# A nanobody against a Moraxella boevrei tail assembly chaperone

The target was a phage tail assembly chaperone (TAC) family protein from Moraxella boevrei.

Target sequence: MNLKDKILALAVANTVVAVASDNVPEGIFVKKLSIGEREIYAKKIDKAMKKSKDNAMNALAFCLVACDEHGEPIFSEDDIDDVNKLPSDLVLDVLDTFNQINGFSQKSQKAVDTAEKN

Starting nanobody, numbered sequentially along the chain: QVQLQESGGGLVQAGGSLRLSCAASGSTVSDNPTTWYRQAPGKQREWVATMKSSGSPFYASSVEGRFTLSRDNAKNTVYLQMNSLKPEDTAVYYCNLQKDYSEYWGQGTQVTVSS

The two are predicted to dock like this:
Amino acid sequence: MNLKDKILALAVANTVVAVASDNVPEGIFVKKLSIGEREIYAKKIDKAMKKSKDNAMNALAFCLVACDEHGEPIFSEDDIDDVNKLPSDLVLDVLDTFNQINGFSQKSQKAVDTAEKN
Amino acid sequence: QVQLQESGGGLVQAGGSLRLSCAASGSTVSDNPTTWYRQAPGKQREWVATMKSSGSPFYASSVEGRFTLSRDNAKNTVYLQMNSLKPEDTAVYYCNLQKDYSEYWGQGTQVTVSS
Repeated sequence: MNLKDKILALAVANTVVAVASDNVPEGIFVKKLSIGEREIYAKKIDKAMKKSKDNAMNALAFCLVACDEHGEPIFSEDDIDDVNKLPSDLVLDVLDTFNQINGFSQKSQKAVDTAEKN
Repeated sequence: QVQLQESGGGLVQAGGSLRLSCAASGSTVSDNPTTWYRQAPGKQREWVATMKSSGSPFYASSVEGRFTLSRDNAKNTVYLQMNSLKPEDTAVYYCNLQKDYSEYWGQGTQVTVSS
């Protein structure tokens, strides 16, 4: 098997990662994103940030990333208002797990909170 | 440096049992979640079970009731007890430990269930 085929074989895994926090009910997972999926996610987040309405930013991200053990979405973007009513530690622990496994900087989540107050 | 070593795989007849071990070094299983995945040839890698750092386990629907996670903190080892094995359980089983921004993987152990 040549190098190209070895590299492309890494695309066959559709790995979900269980969110193992005690604040999160069992059955919620996040996915490792392909580079293409990462770009789609980033565009949706960027679009929401440019509207200058941050109240739903965490809820939107949660709707985009929370999935079941098969990688199927649990929520849609239509659920943002309902997700905004969930406990913050539940939502944030799911997002922190997602950001950690996909290499989004925890600094971007933490730095937003810290930079706005300092 | 975190390292994981799986063991306990093998060939077993359907209905049989195996116990897999995941021995960790460079990090602790008591402080970090550990997860078992499996991958059969030509299939996607499948989540099997997770041990939360609290010690609370949970399982994929396909194995719940047949598989049991446990851990021995003194040996820094997580165990997967697999009972009532089916040919569909045939796969390479991988141990995973998540610490900070990094995942650590073992090399995998083969489980083969013959009918």

All structures and binding effects described here are model predictions, and experiments might show something different.

## CDR3 and the neighbouring loops

The first mutant, Asp100→Pro/Glu103→Ile in the binder's CDR3, ranked worse than the starting design, which served as the reference. Glu103 had formed a salt bridge with target Lys32, while Asp100 only grazed target Gln100. The mutant could not be placed reliably on the target. Removing the charge pair or constraining the loop with proline might each have contributed.

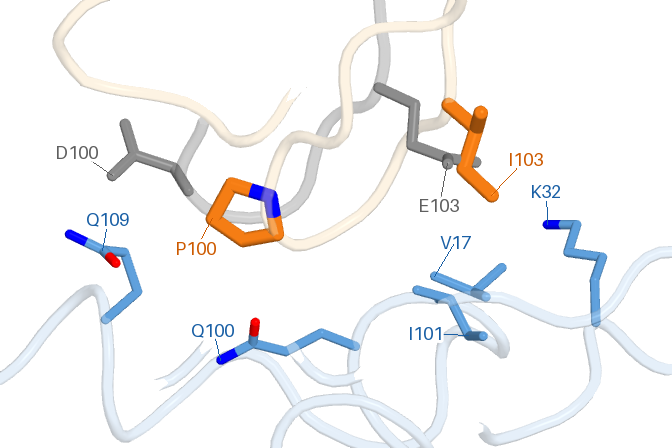
Asp100→Pro/Glu103→Ile near target Lys32, Gln100 and Ile101, with old side chains in gray, new ones in orange and target residues in blue. Throughout, dashed lines are the polar contacts of just the one model drawn; a bond that most other predictions lack is treated as absent in the text.

Tyr101→Pro, also in CDR3, left the ranking about the same. The tyrosine had rested against target Gln100, whereas proline only brushed target Gln100 and Ser108. In this pose the aromatic ring apparently contributed little, and the reference was retained.

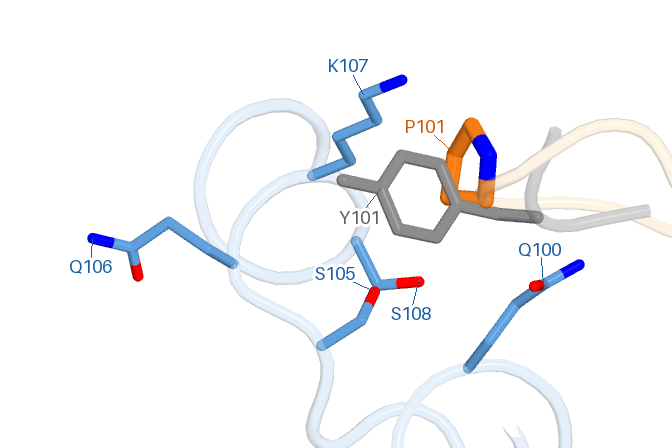
Tyr101→Pro with target Gln100, Lys107 and Ser108.

With Pro33→Ile/Phe58→Leu/Tyr101→Asp, one replacement in each CDR, predicted affinity decreased sharply. In the reference, Pro33 lay against target Ala20, Phe58 against Ala18 and Glu26, and Tyr101 against Gln100. Altering all three left no dependable model of the complex, so the loss could not be traced to any one of them.

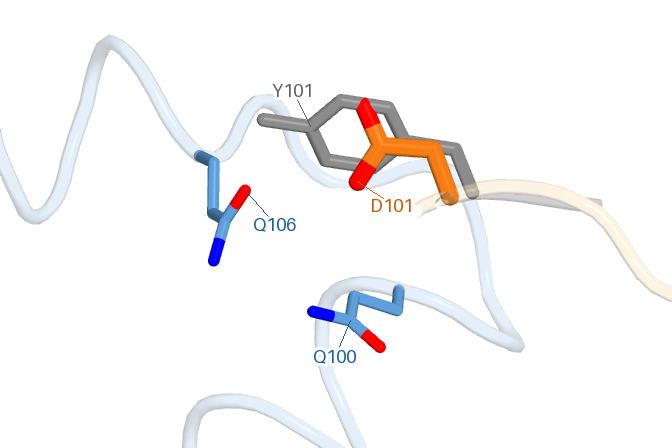
Tyr101→Asp, laid onto the earlier design's pose, with target Gln100 and Gln106.

Thr28→Ser/Ser56→Thr/Glu103→Gln ranked about level with the reference and was not kept. Position 28 in CDR1 had no lasting contact either way, and position 56 in CDR2 still skimmed target Glu26. Neutral Gln103 gave up the salt bridge to target Lys32 and settled against Ile101 in a target helix.

Elsewhere, binder Tyr37 gained a hydrogen bond to the backbone of target Ala18, Gln44 met Ala13, and Ser53 bonded to Asp22, while contacts with target Thr15, Ala18 and Glu69 were lost. The salt bridge therefore seemed replaceable.

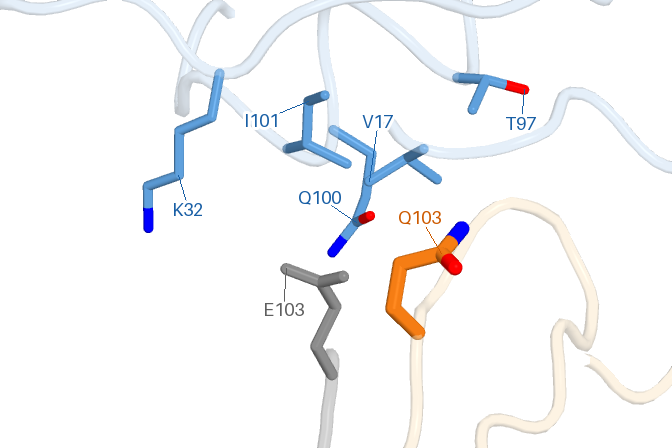
Glu103→Gln with target Val17, Lys32 and Ile101.

## CDR1 and CDR2 along the target's loops

Phe58→Trp/Glu103→Gln ranked far higher and became the reference. The pose shifted, and position 58 in CDR2 went from contacting target Ala18 and Glu26 to covering Glu26, Gly27 and Phe29. Gln103 exchanged the salt bridge for contact with target Val17. Binder Tyr37, Gln44 and Ser53 made the same new contacts as in the previous mutant, while Tyr37 left target Thr15 and Ser61 lost its hydrogen bonds to target Glu69.

Because Gln103 had already appeared without a gain, tryptophan was the likelier cause, although it was never tested alone. Its broad indole ring may suit the surface that a glycine leaves open beside a phenylalanine.

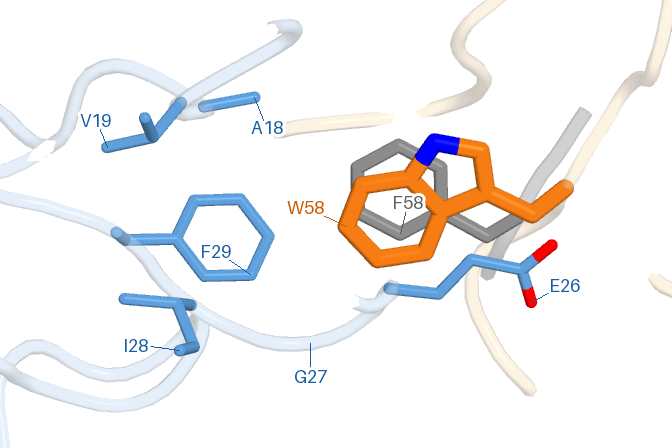
Phe58→Trp with target Ala18, Glu26, Gly27 and Phe29.

Pro33→Ile/Ser56→Asn ranked far lower. Pro33 in CDR1 had sat against target Ala20, with Ser56 only at the fringe of Glu26, and the mutant had no trustworthy placement. Suspicion fell on Ile33, which this mutant shared with the earlier triple replacement, but Asn56 could not be excluded.

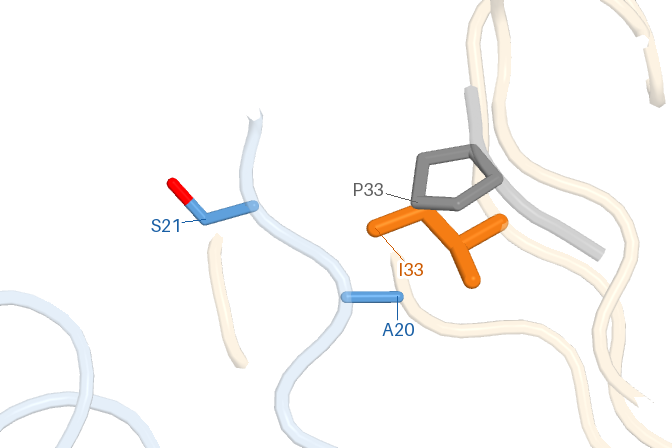
Pro33→Ile with target Ala20 and Ser21.

Ser53→Ala in CDR2 made no appreciable difference to predicted affinity. Removing the hydroxyl abolished the hydrogen bond to target Asp22, and binder Gln44 also parted from target Ala13. An exposed hydrogen bond competes with water, which may explain why this one was worth so little. The reference kept its serine.

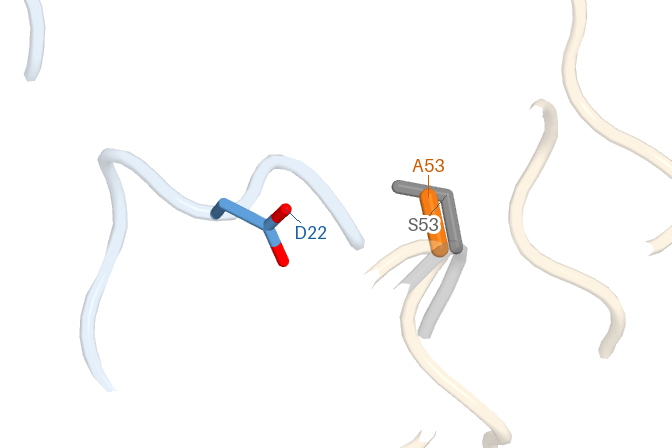
Ser53→Ala with target Asp22.

The single replacement Pro33→Lys caused a large decrease in predicted affinity. Where proline had fitted against target Ala20, lysine left the binding arrangement uncertain. This mutant isolated position 33 as sensitive. Proline probably offered both a compact nonpolar surface for the alanine and a backbone restraint on CDR1, and a long, charged side chain supplied neither.

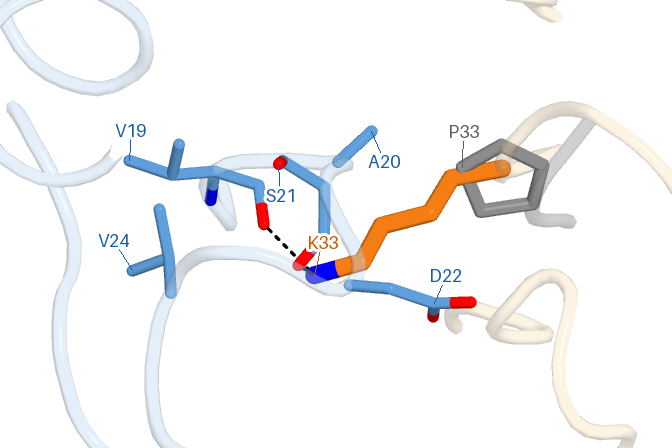
Pro33→Lys with target Ala20, Ser21 and Asp22.

Thr50→Ser ranked better and was carried forward as the reference. Both residues at this CDR2 position made only glancing contact with target Ala18 and Ala20. The differences appeared nearby, where binder Lys52 came to lie against target Asp22 and Trp58 against Ala18. Removing a methyl group may have allowed CDR2 to sit closer to the target's loop.

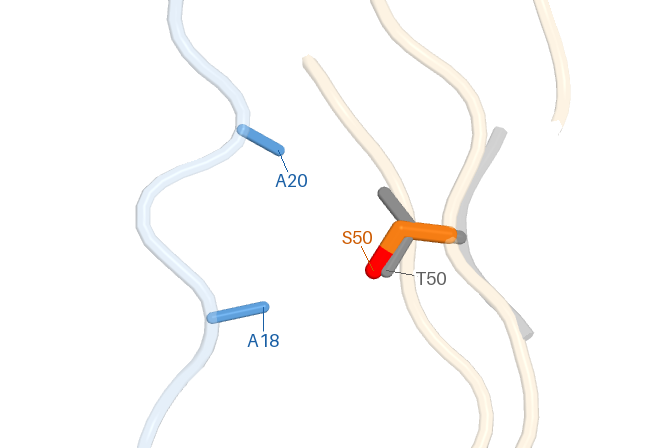
Thr50→Ser with target Ala18 and Ala20.

## The middle of CDR3

Predicted affinity was essentially unchanged by Asp100→Asn, and the reference stood. Neither side chain held a persistent contact with the target, so exchanging a carboxylate for an amide of similar size had little at the interface to act on.

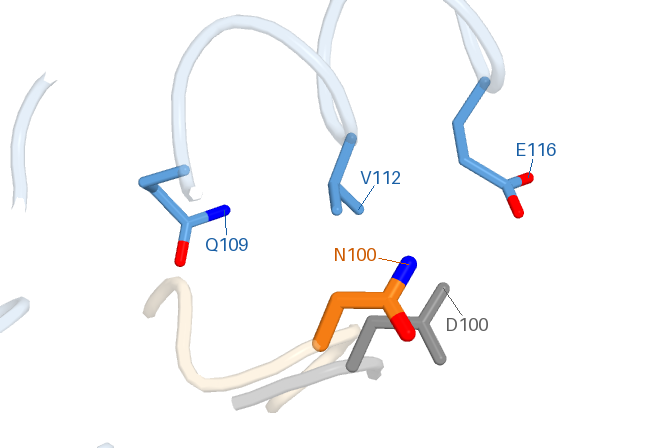
Asp100→Asn with target Gln109, Val112 and Glu116.

Ser102→Asp also ranked about the same and was not adopted. Serine had merely brushed target Gln100, whereas aspartate pressed against it, hydrogen-bonded to it and formed a salt bridge with target Lys107. The added contacts did not explain the flat result, though the cost of stripping water from a carboxylate could have offset them.

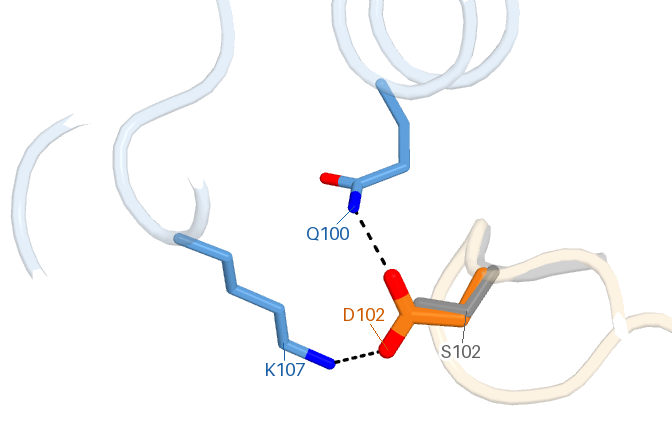
Ser102→Asp with target Gln100 and Lys107.

Pro33→Asp/Tyr101→Trp ranked far worse. In the reference, Tyr101 now lay against Asp93 and Asp96 on a target helix and hydrogen-bonded to Asp93. The mutant removed that hydroxyl and introduced a charge where Pro33 had met target Ala20, and no reliable complex emerged. Given the sensitivity of position 33, it revealed little about tryptophan at 101.

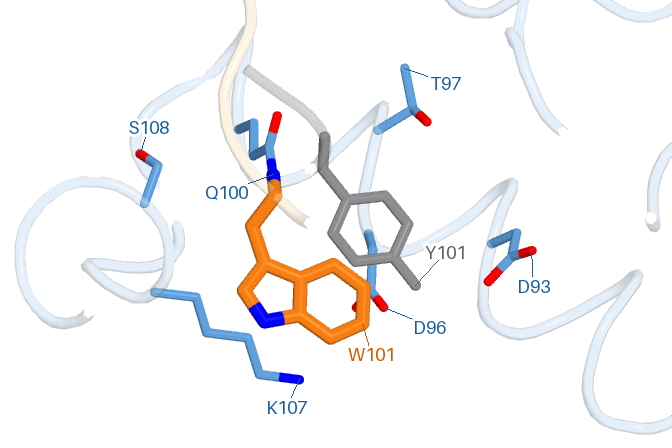
Tyr101→Trp with target Asp93, Asp96 and Gln100.

## The acidic patches at target Asp22 and Asp93

Lys52→His in CDR2 decreased predicted affinity greatly. Lysine had extended along target Asp22 and donated a hydrogen bond to the backbone of Val24. Histidine made only faint contacts with these residues and with target Ala20, Ser21 and Glu26, and binder Gln44 lost contact with target Asn14. The shorter, mostly neutral ring probably lacked the reach and positive charge that suited this acidic loop.

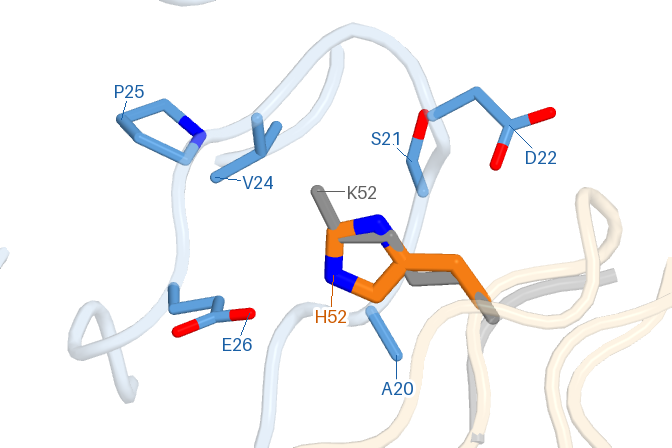
Lys52→His with target Asp22, Val24 and Glu26.

The mutant Pro33→Ile/Tyr101→Lys fell far below the reference in rank. Lysine might in principle have complemented target Asp93 and Asp96, which Tyr101 had contacted, but the mutant yielded no credible binding geometry. It also lacked the proline facing target Ala20, so the two effects could not be separated.

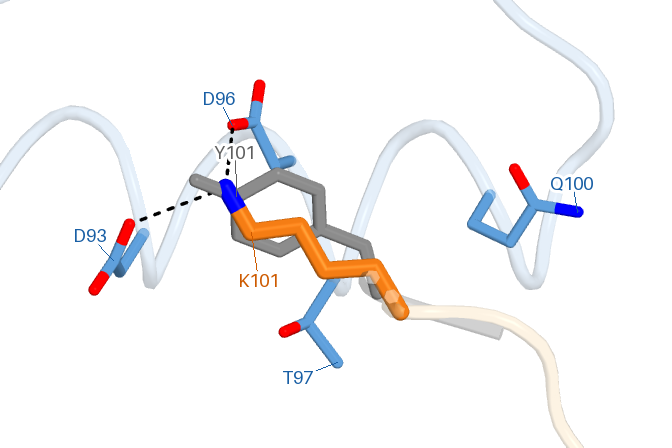
Tyr101→Lys with target Asp93 and Asp96.

Pro33→Trp/Ser53→Asn/Tyr101→His likewise ranked far lower. Trp33 contacted target Ala20 and Ser21, Asn53 lost serine's hydrogen bond to Asp22, and His101 stayed against Asp93 and Asp96 without tyrosine's hydrogen bond. Binder Lys52 left target Asp22 and Val24 for a salt bridge with Glu26, Trp58 left Ala18, and Gln98 met Ala20.

The bulky tryptophan may have displaced Lys52, though no single replacement was isolated. Even with a new salt bridge, the rearranged interface was predicted to be much weaker.

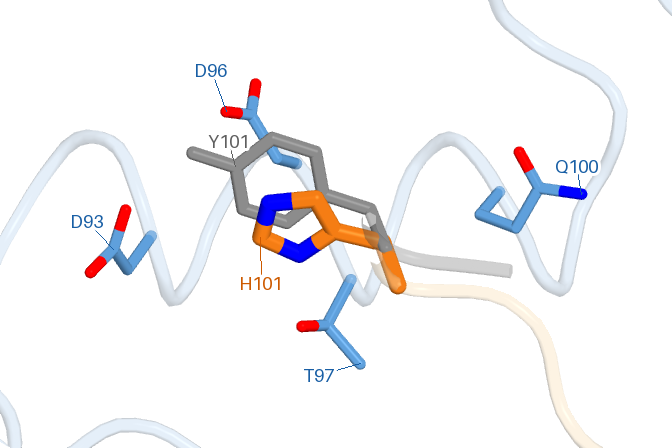
Tyr101→His with target Asp93 and Asp96.

## CDR2 and the flanks of CDR3

For Trp58→Phe/Ser102→Thr/Gln103→Arg, predicted affinity decreased steeply, and the complex could not be modelled with confidence. Trp58 had spanned target Ala18, Glu26, Gly27 and Phe29, Ser102 had grazed Gln100, and Gln103 had rested on Val17 and Ile101. A smaller ring at 58 and a positive charge beside those hydrophobic residues were both plausible causes, with the role of Thr102 unknown.

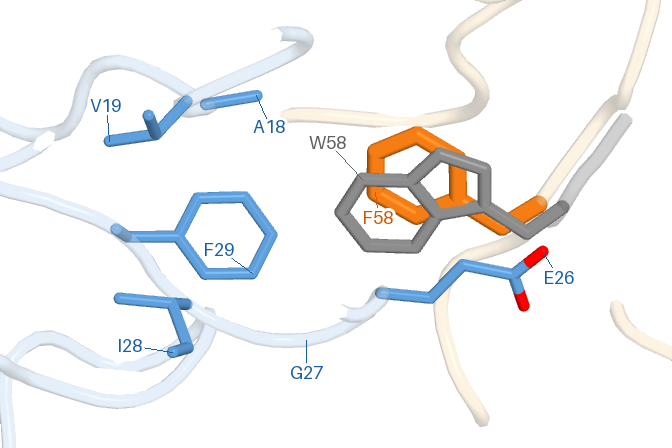
Trp58→Phe with target Ala18, Glu26, Gly27 and Phe29.

Ser53→Ala/Pro57→Thr/Gln98→Gly ranked higher and became the reference. Ala53 again gave up the hydrogen bond to target Asp22, and Thr57 in CDR2 skimmed Glu26 as proline had. Gly98 in CDR3 lost glutamine's light contacts with target Ala18, Ala20 and Thr97. Binder Gln44 and Trp58 also withdrew from target Asn14 and Ala18, respectively.

The contacts did not account for the gain. Since Ser53→Ala alone had been neutral, greater backbone freedom at 57 or 98 was a possible explanation.

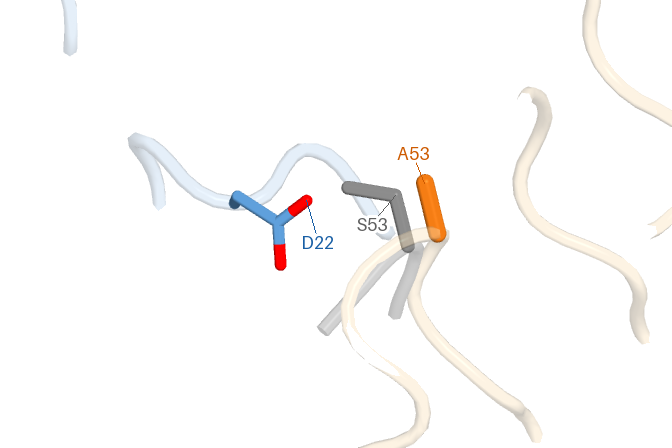
Ser53→Ala with target Asp22.

Ser50→Gly/Ser54→Ile, both in CDR2, ranked worse. Gly50 lost the faint contacts with target Ala18 and Ala20. Ser54 had hydrogen-bonded to target Asp22 through both its backbone and its hydroxyl, whereas isoleucine only leaned against it, and binder Lys52 lost its contact with Asp22 too. Leaving that carboxylate without its polar partners was a likely cost, although the glycine may have added to it.

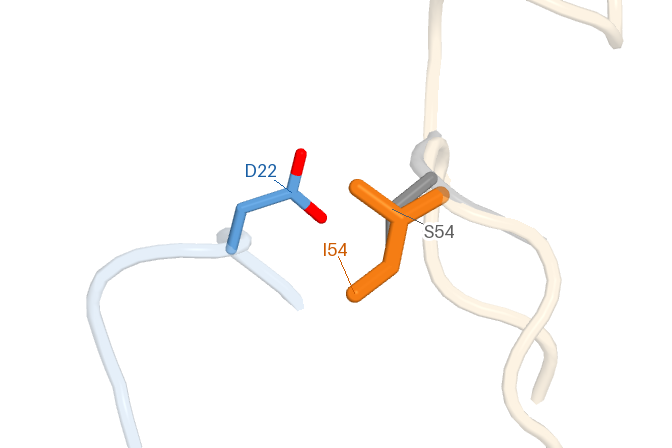
Ser54→Ile with target Asp22.

A large decrease in predicted affinity followed Asp100→Leu/Tyr104→Asn in CDR3. Neither original residue had a steady hold on the target, and of the new ones only Leu100 grazed target Gln100. Nevertheless, the pose shifted. Binder Tyr101 lost its contacts with target Asp93 and Asp96, while Trp47 met target Ala18 and Lys52 met Ser21. One or both of the original residues may have supported the CDR3 conformation that presented Tyr101.

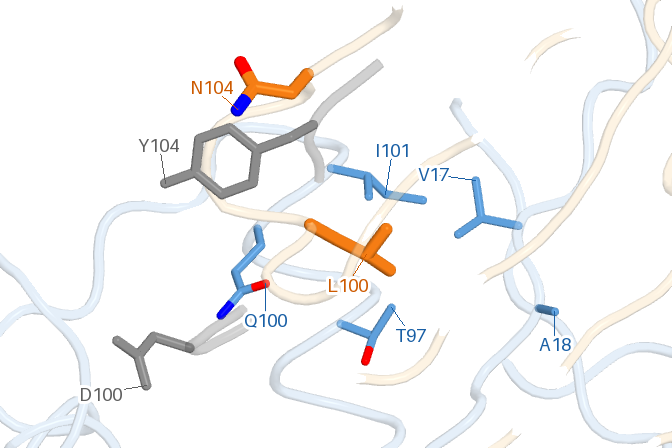
Asp100→Leu/Tyr104→Asn, with the old binder laid onto the new pose, near target Val17, Gln100 and Ile101.

## The resulting interface

The best design carried Thr50→Ser/Ser53→Ala/Pro57→Thr/Phe58→Trp/Gln98→Gly/Glu103→Gln. It ranked far better than the starting nanobody, and its interface was predicted with confidence.

Final sequence: QVQLQESGGGLVQAGGSLRLSCAASGSTVSDNPTTWYRQAPGKQREWVASMKASGSTWYASSVEGRFTLSRDNAKNTVYLQMNSLKPEDTAVYYCNLGKDYSQYWGQGTQVTVSS

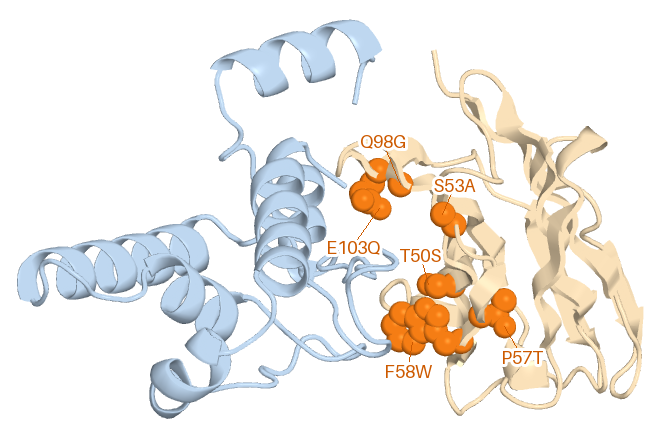
The whole final complex, with the target in pale blue, the binder in pale orange and the side chains that differ from the start as orange spheres.

Along the target's loops, the predictions favored a compact, rigid Pro33 against Ala20 and a large aromatic Trp58 against Glu26. They favored a long, positive Lys52 to lie along target Asp22 and reach the Val24 backbone, a small hydrogen-bonding Ser54 for Asp22, and serine over threonine at 50. The framework aromatics, which were never varied, completed this surface: Tyr37 met target Val17 and the Ala18 backbone, and Trp47 met Phe29 and Glu69.

In CDR3, the favored design placed the ring and hydroxyl of Tyr101 against the helix at target Asp93, Asp96 and Gln100, although no single replacement tested it in that pose. Ser102 hydrogen-bonded to target Gln100, and a neutral Gln103 rested against Val17.

The predictions argued against replacing Pro33 or putting histidine at 52 and, less directly, against a smaller ring at 58, a hydrophobic residue at 54, arginine at 103, or changing Asp100 and Tyr104 together. Added salt bridges did not bring a higher rank. What the predictions favored was a close fit to the target's loops, with hydrogen-bond donors positioned for Asp22, the Val24 backbone and Asp93.